# Designing a minibinder against the strands and loops of Dvul_2085

A surface made of β-strands and loops poses a chemical trade-off. Burying its nonpolar side chains releases ordered water, but covering the polar groups among them costs hydrogen bonds unless the binder supplies new partners. That is the problem at this site on Dvul_2085, a putative regulatory protein from Nitratidesulfovibrio vulgaris.

The target sequence, possibly one domain of the protein: MTMQGNKLVNLGFGNFVVASRVVSIVDPDSSPMRRLREDARDQGRLIDVTQGRKTRSIIITDSNHVILSAIQTETMGQRFTQEDED

The starting design, a helical minibinder of 64 residues: SKEMEEIERELEEGPFISSRVRRILARFVKNGLLSKKRRKYLRRRYGSLFSSLLRQVRKEIAAQ

Every structure and outcome here comes from computed predictions of the interface, with no affinity measured. Each round makes substitutions in the incumbent, the best binder so far, and they carry forward only if the variant scores above it.

## The binder's helix 4 and the loop after helix 1

What does Ile17Gln/Leu53Trp do, with an amide in the loop and a bulky indole in helix 4? It scores below the starting design. Neither sequence can be placed reliably on the target, so there are no contacts to explain the drop.

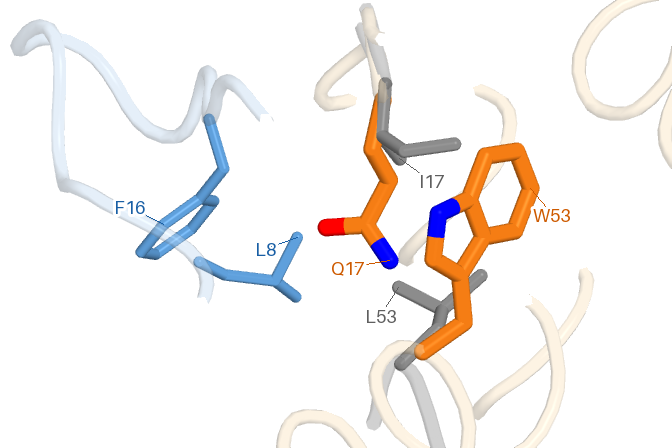
Binder substitutions Ile17Gln/Leu53Trp with target Leu8 and Phe16, showing old side chains in gray, new ones in orange and target residues in blue. The close-ups each come from a single predicted structure, whose polar contacts are dashed; the text follows the consensus of the predictions, so the two can differ.

How does Ser48Leu/Glu60Ile fare, replacing two polar residues of helix 4 with hydrocarbon? It is predicted to be deleterious and is dropped. The added nonpolar surface brings no defined binding mode.

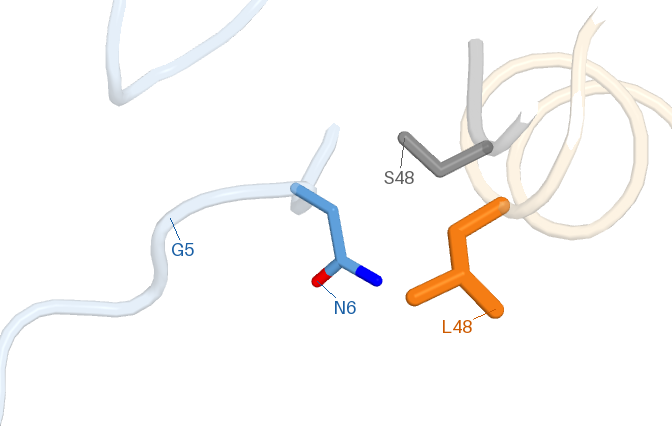
Ser48Leu in the binder, with target Gly5 and Asn6.

What about Phe16Met/Gln56Leu, which trades a loop ring for a flexible thioether and a helix 4 amide for hydrocarbon? The pair is predicted to be neutral. The binder's placement remains uncertain, and the starting design stays.

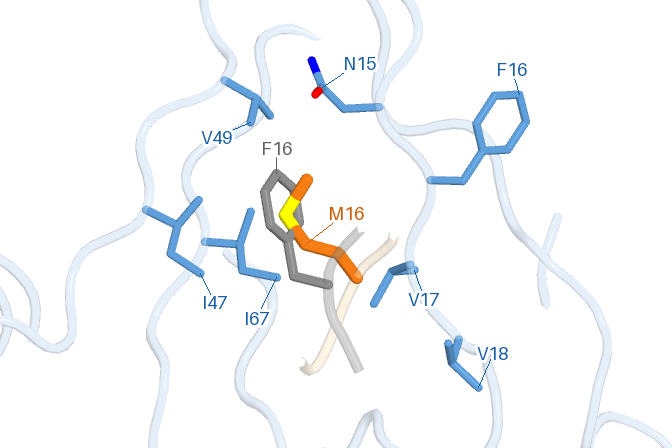
Binder Phe16Met, with target residues including Phe16, Ile47 and Val49.

Does Leu53Phe/Arg55Lys/Gln56Arg change anything by adding a ring and a positive charge to helix 4? It scores about level with the incumbent and is not kept. Without a dependable model of the complex, these side chains cannot be assigned partners.

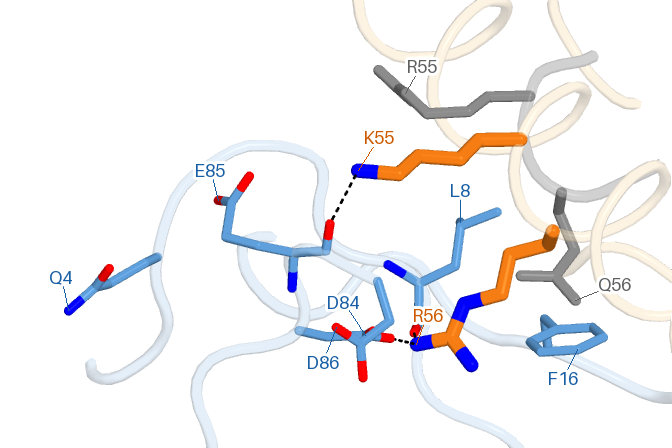
Binder Arg55Lys/Gln56Arg, with target residues including Gln4, Leu8, Phe16 and Asp86.

What follows from Phe16Val/Ser48Tyr/Ser52Met, shrinking a loop side chain while enlarging two on helix 4? The variant is inferior by the score and is set aside. Its docking is unresolved, and no single substitution can be blamed.

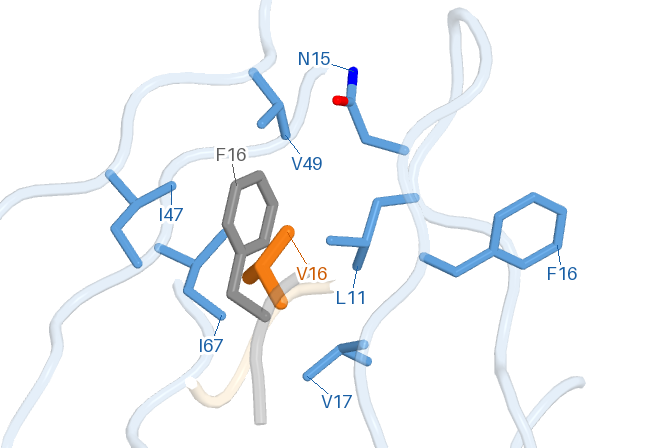
Binder Phe16Val, with target residues including Leu11, Ile47 and Val49.

How about Phe16Leu/Ile17Trp/Ser19Leu, which shifts aromatic bulk along the loop and puts a leucine in helix 2? This is computed to be unfavorable. Again no trustworthy arrangement emerges, and the incumbent is unchanged.

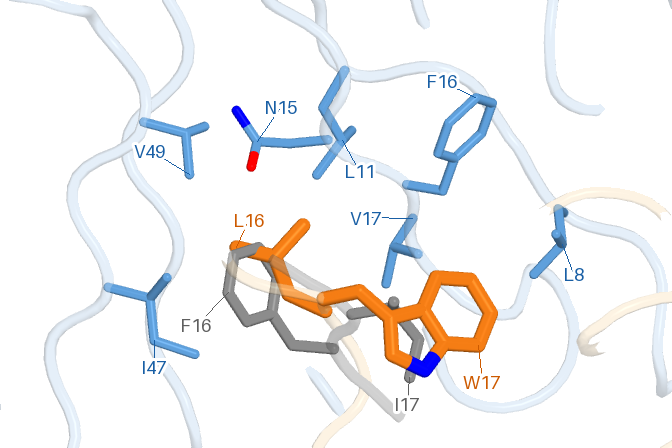
Binder Phe16Leu/Ile17Trp, with target residues including Leu8, Leu11 and Phe16.

Does side-chain branching in helix 4 matter, as altered by Leu49Ile/Leu53Ile? The score hardly moves, so the leucines stay. The swap preserves size and nonpolar character, and the binding mode is still undetermined.

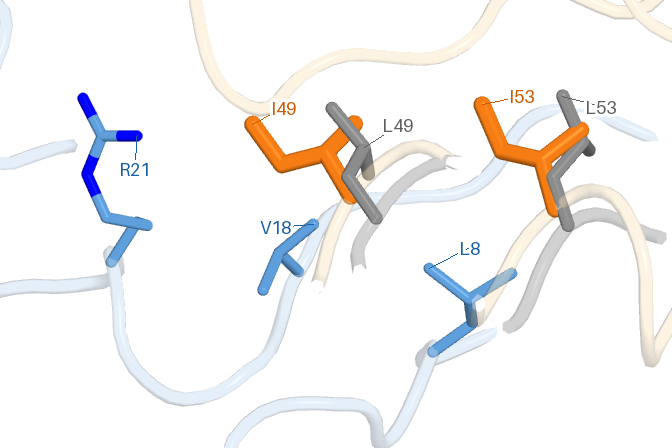
Binder Leu49Ile/Leu53Ile, with target Leu8, Val18 and Arg21.

What happens with Ser1Asn/Ser48Asp, an amide at the N-terminus and a carboxylate in helix 4? The prediction is neutral. The variant has no settled place on the target, and the starting design remains the incumbent.

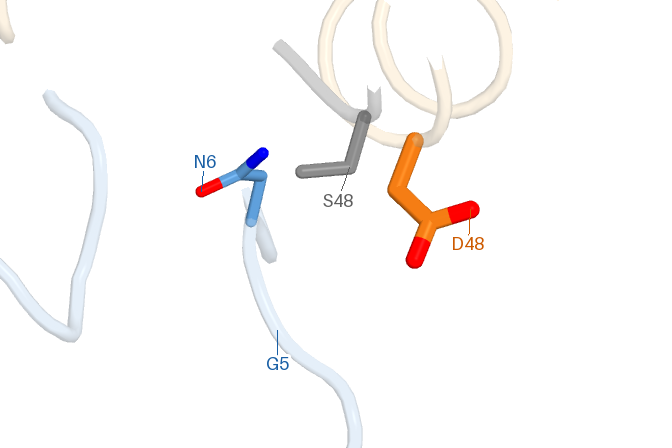
Ser48Asp in the binder, with target Gly5 and Asn6.

## Binder position 15 and helix 2

What does Pro15Tyr/Ser19Leu/Lys59Tyr do, changing the loop, helix 2 and helix 4 together? It scores above the starting design and becomes the incumbent. The model now has a defined interface. Binder Tyr15 hydrogen-bonds backbone to backbone with target Val18, lies against target Arg21, Ile47 and His65, and hydrogen-bonds to that histidine. Binder Leu19 rests on target Gly14 and makes a backbone hydrogen bond to target Asn15, while Tyr59 finds no lasting partner.

Proline has no backbone NH and restricts the chain's shape, so replacing it plausibly lets the loop pair with a target strand. That is an inference, since three substitutions arrive together.

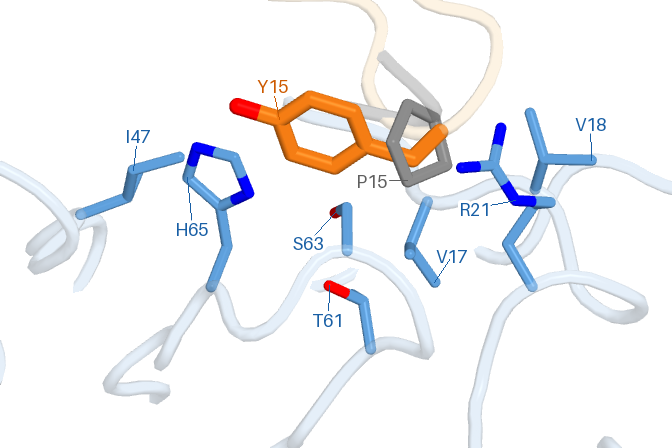
Binder Pro15Tyr, with target residues including Val18, Arg21, Ile47 and His65.

How does Tyr15Asn/Leu19Thr/Ser52Leu compare, with smaller polar residues in the loop and helix 2 and a leucine in helix 4? It is inferior by the score and is discarded. Binder Asn15 keeps the backbone pairing and the target Arg21 contact, and hydrogen-bonds to target Ser63 and His65, but lacks the ring's packing against Ile47 and His65. Binder Thr19 adds hydrogen bonds to the target backbone from Phe13 to Asn15. Leu52 extends from target Leu8 to Asn6 and Lys7, while binder Ser48 and Leu53 lose their contacts with Asn6 and Leu8, respectively.

The new hydrogen bonds, which must compete with water, may not repay the lost packing.

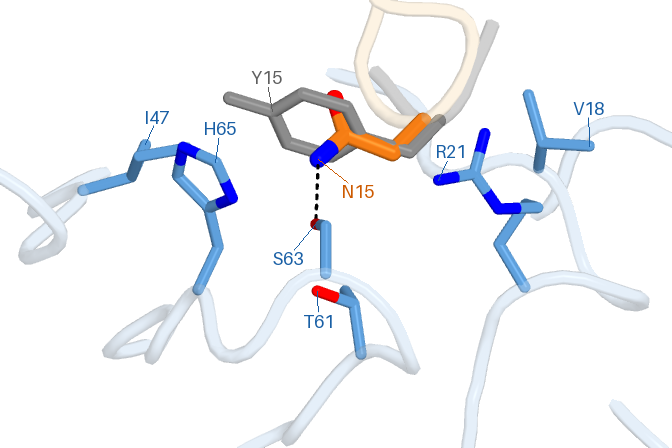
Binder Tyr15Asn, with target residues including Arg21, Ile47, Ser63 and His65.

## Around target Leu8 and Phe16

What comes of Leu53Met/Glu60Met, two methionines in helix 4? The variant scores slightly below the incumbent, which stays. Binder Leu53 sits against target Leu8, whereas Met53 only grazes it, and position 60 loses its faint contact with target Phe16. Binder Ile17 gains contact with Leu8 and binder Arg55 forms a salt bridge with target Asp86, but these apparently do not compensate.

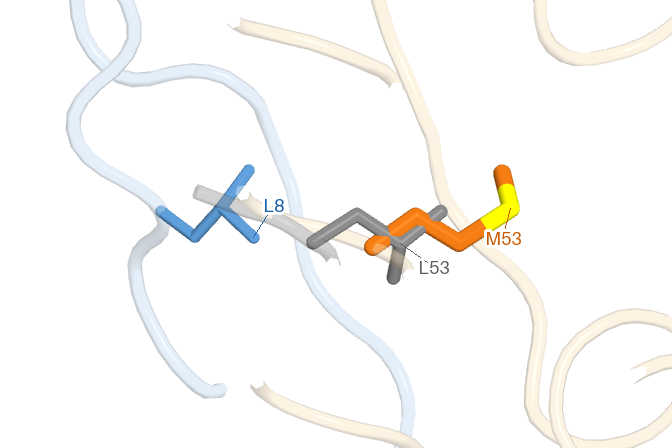
Leu53Met in the binder, with target Leu8.

How does the loop respond to Gly14Ile/Phe16Val? The pair is predicted to be strongly deleterious and is rejected. In the incumbent, binder Gly14 makes a backbone hydrogen bond to target Arg21, and binder Phe16 nestles among target Asn15, Phe16, Ile47 and Val49. The variant can no longer be placed reliably. Valine may be too small for that patch, or isoleucine may block a backbone shape that glycine allows.

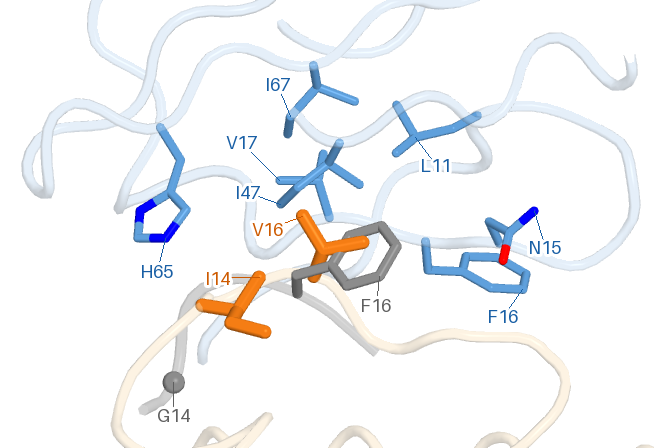
Binder Gly14Ile/Phe16Val, with target residues including Asn15, Phe16, Ile47 and His65.

What is the effect of Arg22Glu/Ser52Ile/Leu53Ile, a charge reversal in helix 2 with two isoleucines in helix 4? It is computed to be unfavorable and is not carried forward. Binder Arg22 hydrogen-bonds to the backbone of target Gly14 and leans on target Phe16, but Glu22 merely brushes both. The isoleucines maintain contact with target Leu8, and Ile52 also reaches target Asn6, which loses its hydrogen bond with binder Ser48. A carboxylate cannot replace arginine as a donor to a backbone carbonyl, which may account for part of the decline.

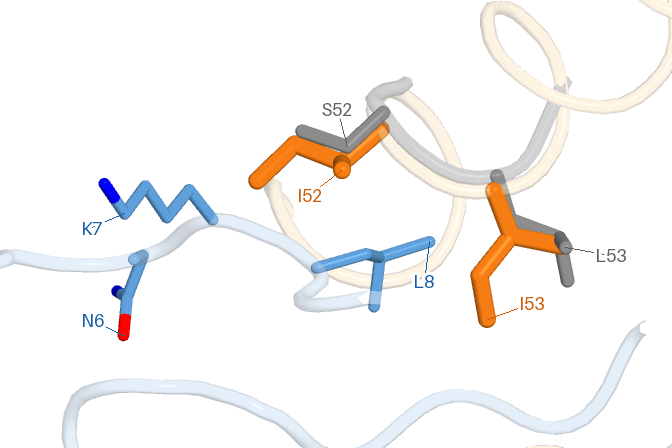
Binder Ser52Ile/Leu53Ile, with target Asn6, Lys7 and Leu8.

And Phe16Thr/Arg22Thr, which puts threonine in both the loop and helix 2? It scores far below the incumbent and is dropped. The defined binding mode disappears. Threonine is probably too short to replace either the ring against target Ile47 and Val49 or arginine's reach to target Gly14, though the two effects cannot be separated.

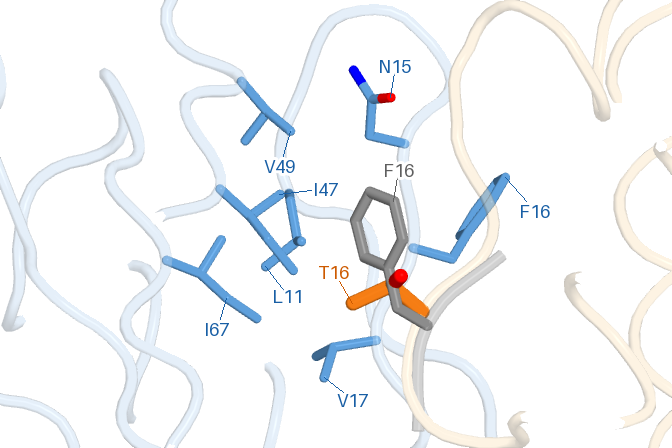
Binder Phe16Thr, with target residues including Leu11, Asn15, Ile47 and Val49.

## The target strands from His65 to Leu8

What does Tyr15Phe/Leu19Ser do, removing a hydroxyl from the loop and restoring the original serine in helix 2? It is far superior by the score and becomes the incumbent. Binder Phe15 retains the backbone pairing with target Val18 and the packing against Arg21, Ile47 and His65. It gives up the His65 hydrogen bond and gains contact with target Thr61. Ser19 makes the same contacts as leucine, while binder Phe16 loses touch with target Phe16.

A ring with no hydroxyl to desolvate may sit better here, or serine may better suit the start of the helix. These modest contact changes do not fully explain so large a gain.

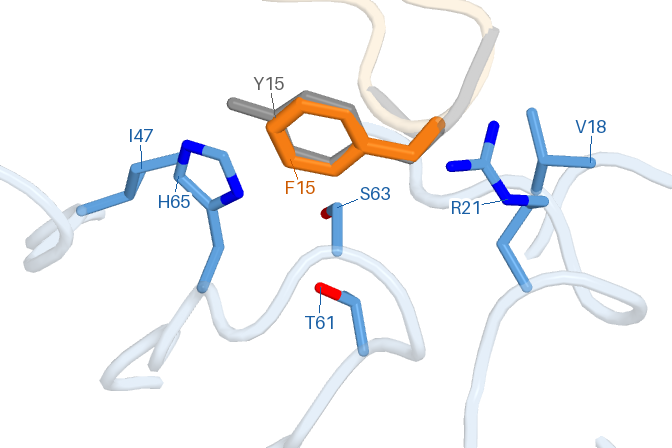
Binder Tyr15Phe, with target residues including Arg21, Ile47, Thr61 and His65.

Where does Ser48Asp/Leu49Ile/Ser52Gln, all in helix 4, leave the design? It is predicted to be neutral, so the incumbent stands. Both binder serines hydrogen-bond to target Asn6, whereas Asp48 and Gln52 simply lie against it. Binder Ile49 adds contact with target Val18, and binder Phe15 loses target Thr61. Either the changes offset one another or this edge of the interface is tolerant.

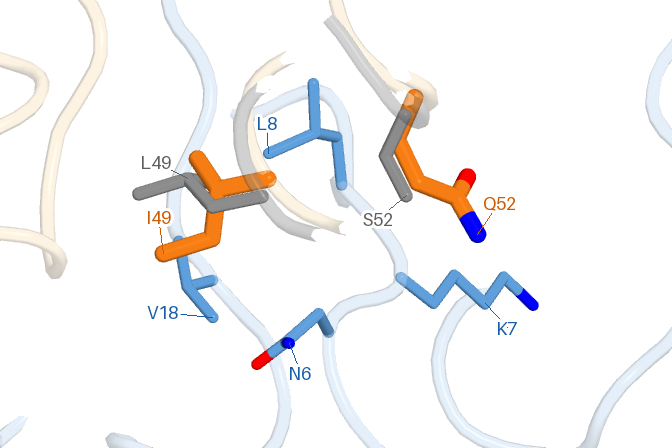
Binder Leu49Ile/Ser52Gln, with target Asn6, Lys7, Leu8 and Val18.

What about Leu53Phe/Gln56Arg, further along the same helix? It scores slightly above the incumbent and replaces it. Binder Phe53 meets target Leu8 as leucine does, and Arg56 spans target Leu8 and Phe16, where glutamine reaches only Phe16. Binder Ile17 and Arg22 gain packing against target Phe16 and Gly14, respectively.

The larger side chains may fill this region a little better. Both also appear in the earlier neutral round with Arg55Lys, which suggests that their value depends on the rest of the interface being in place.

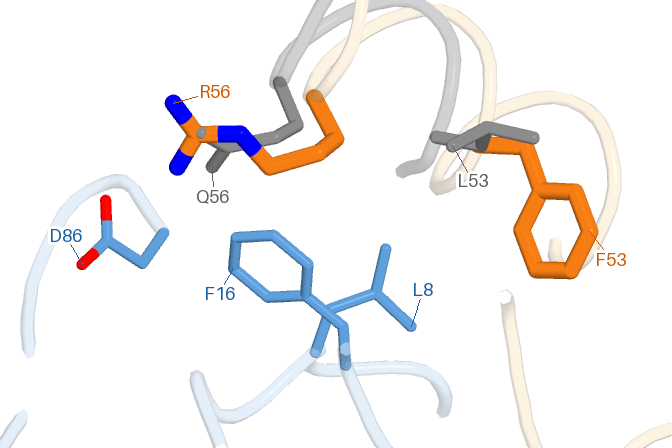
Binder Leu53Phe/Gln56Arg, with target Leu8, Phe16 and Asp86.

## The interface as a whole

The best design overall carries Pro15Phe/Leu53Phe/Gln56Arg/Lys59Tyr. It scores far above the start, and its interface is predicted with confidence.

Its sequence: SKEMEEIERELEEGFFISSRVRRILARFVKNGLLSKKRRKYLRRRYGSLFSSFLRRVRYEIAAQ

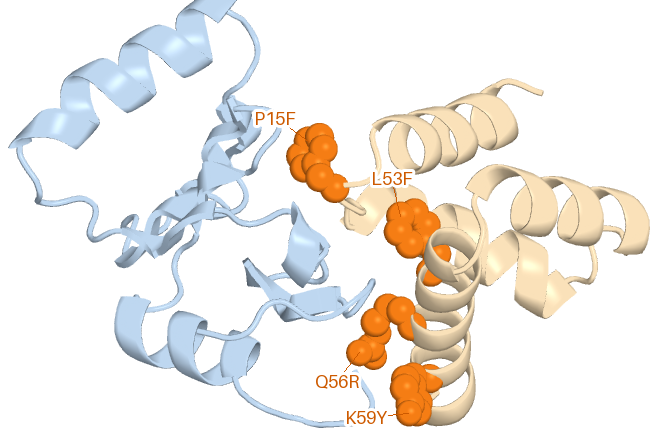
The final complex, with the target in pale blue, the binder in pale orange and side chains that differ from the start as orange spheres.

The predictions favor a binder loop that pairs with a target strand, joining the backbones of binder positions 15 and 17 to target Val18 and Phe16. They favor rings on that loop: binder Phe15 against target Arg21, Ile47, Thr61 and His65, and binder Phe16 against target Leu11, Asn15, Ile47 and Val49. In helix 2, serine suffices at position 19, and Arg22 offers a long hydrogen-bond donor to the backbone of target Gly14.

Helix 4 appears to play a supporting role. Binder positions 48, 49 and 52 accept some variation around target Asn6, while Phe53 and Arg56 together are slightly favored over the original pair beside target Leu8 and Phe16.

The predictions disfavor designs with proline or asparagine at binder position 15, valine or threonine at 16, isoleucine in place of Gly14, or an acidic or short residue at 22, although each is seen only alongside other differences. What they favor is nonpolar bulk on a loop whose backbone can also hydrogen-bond to the target.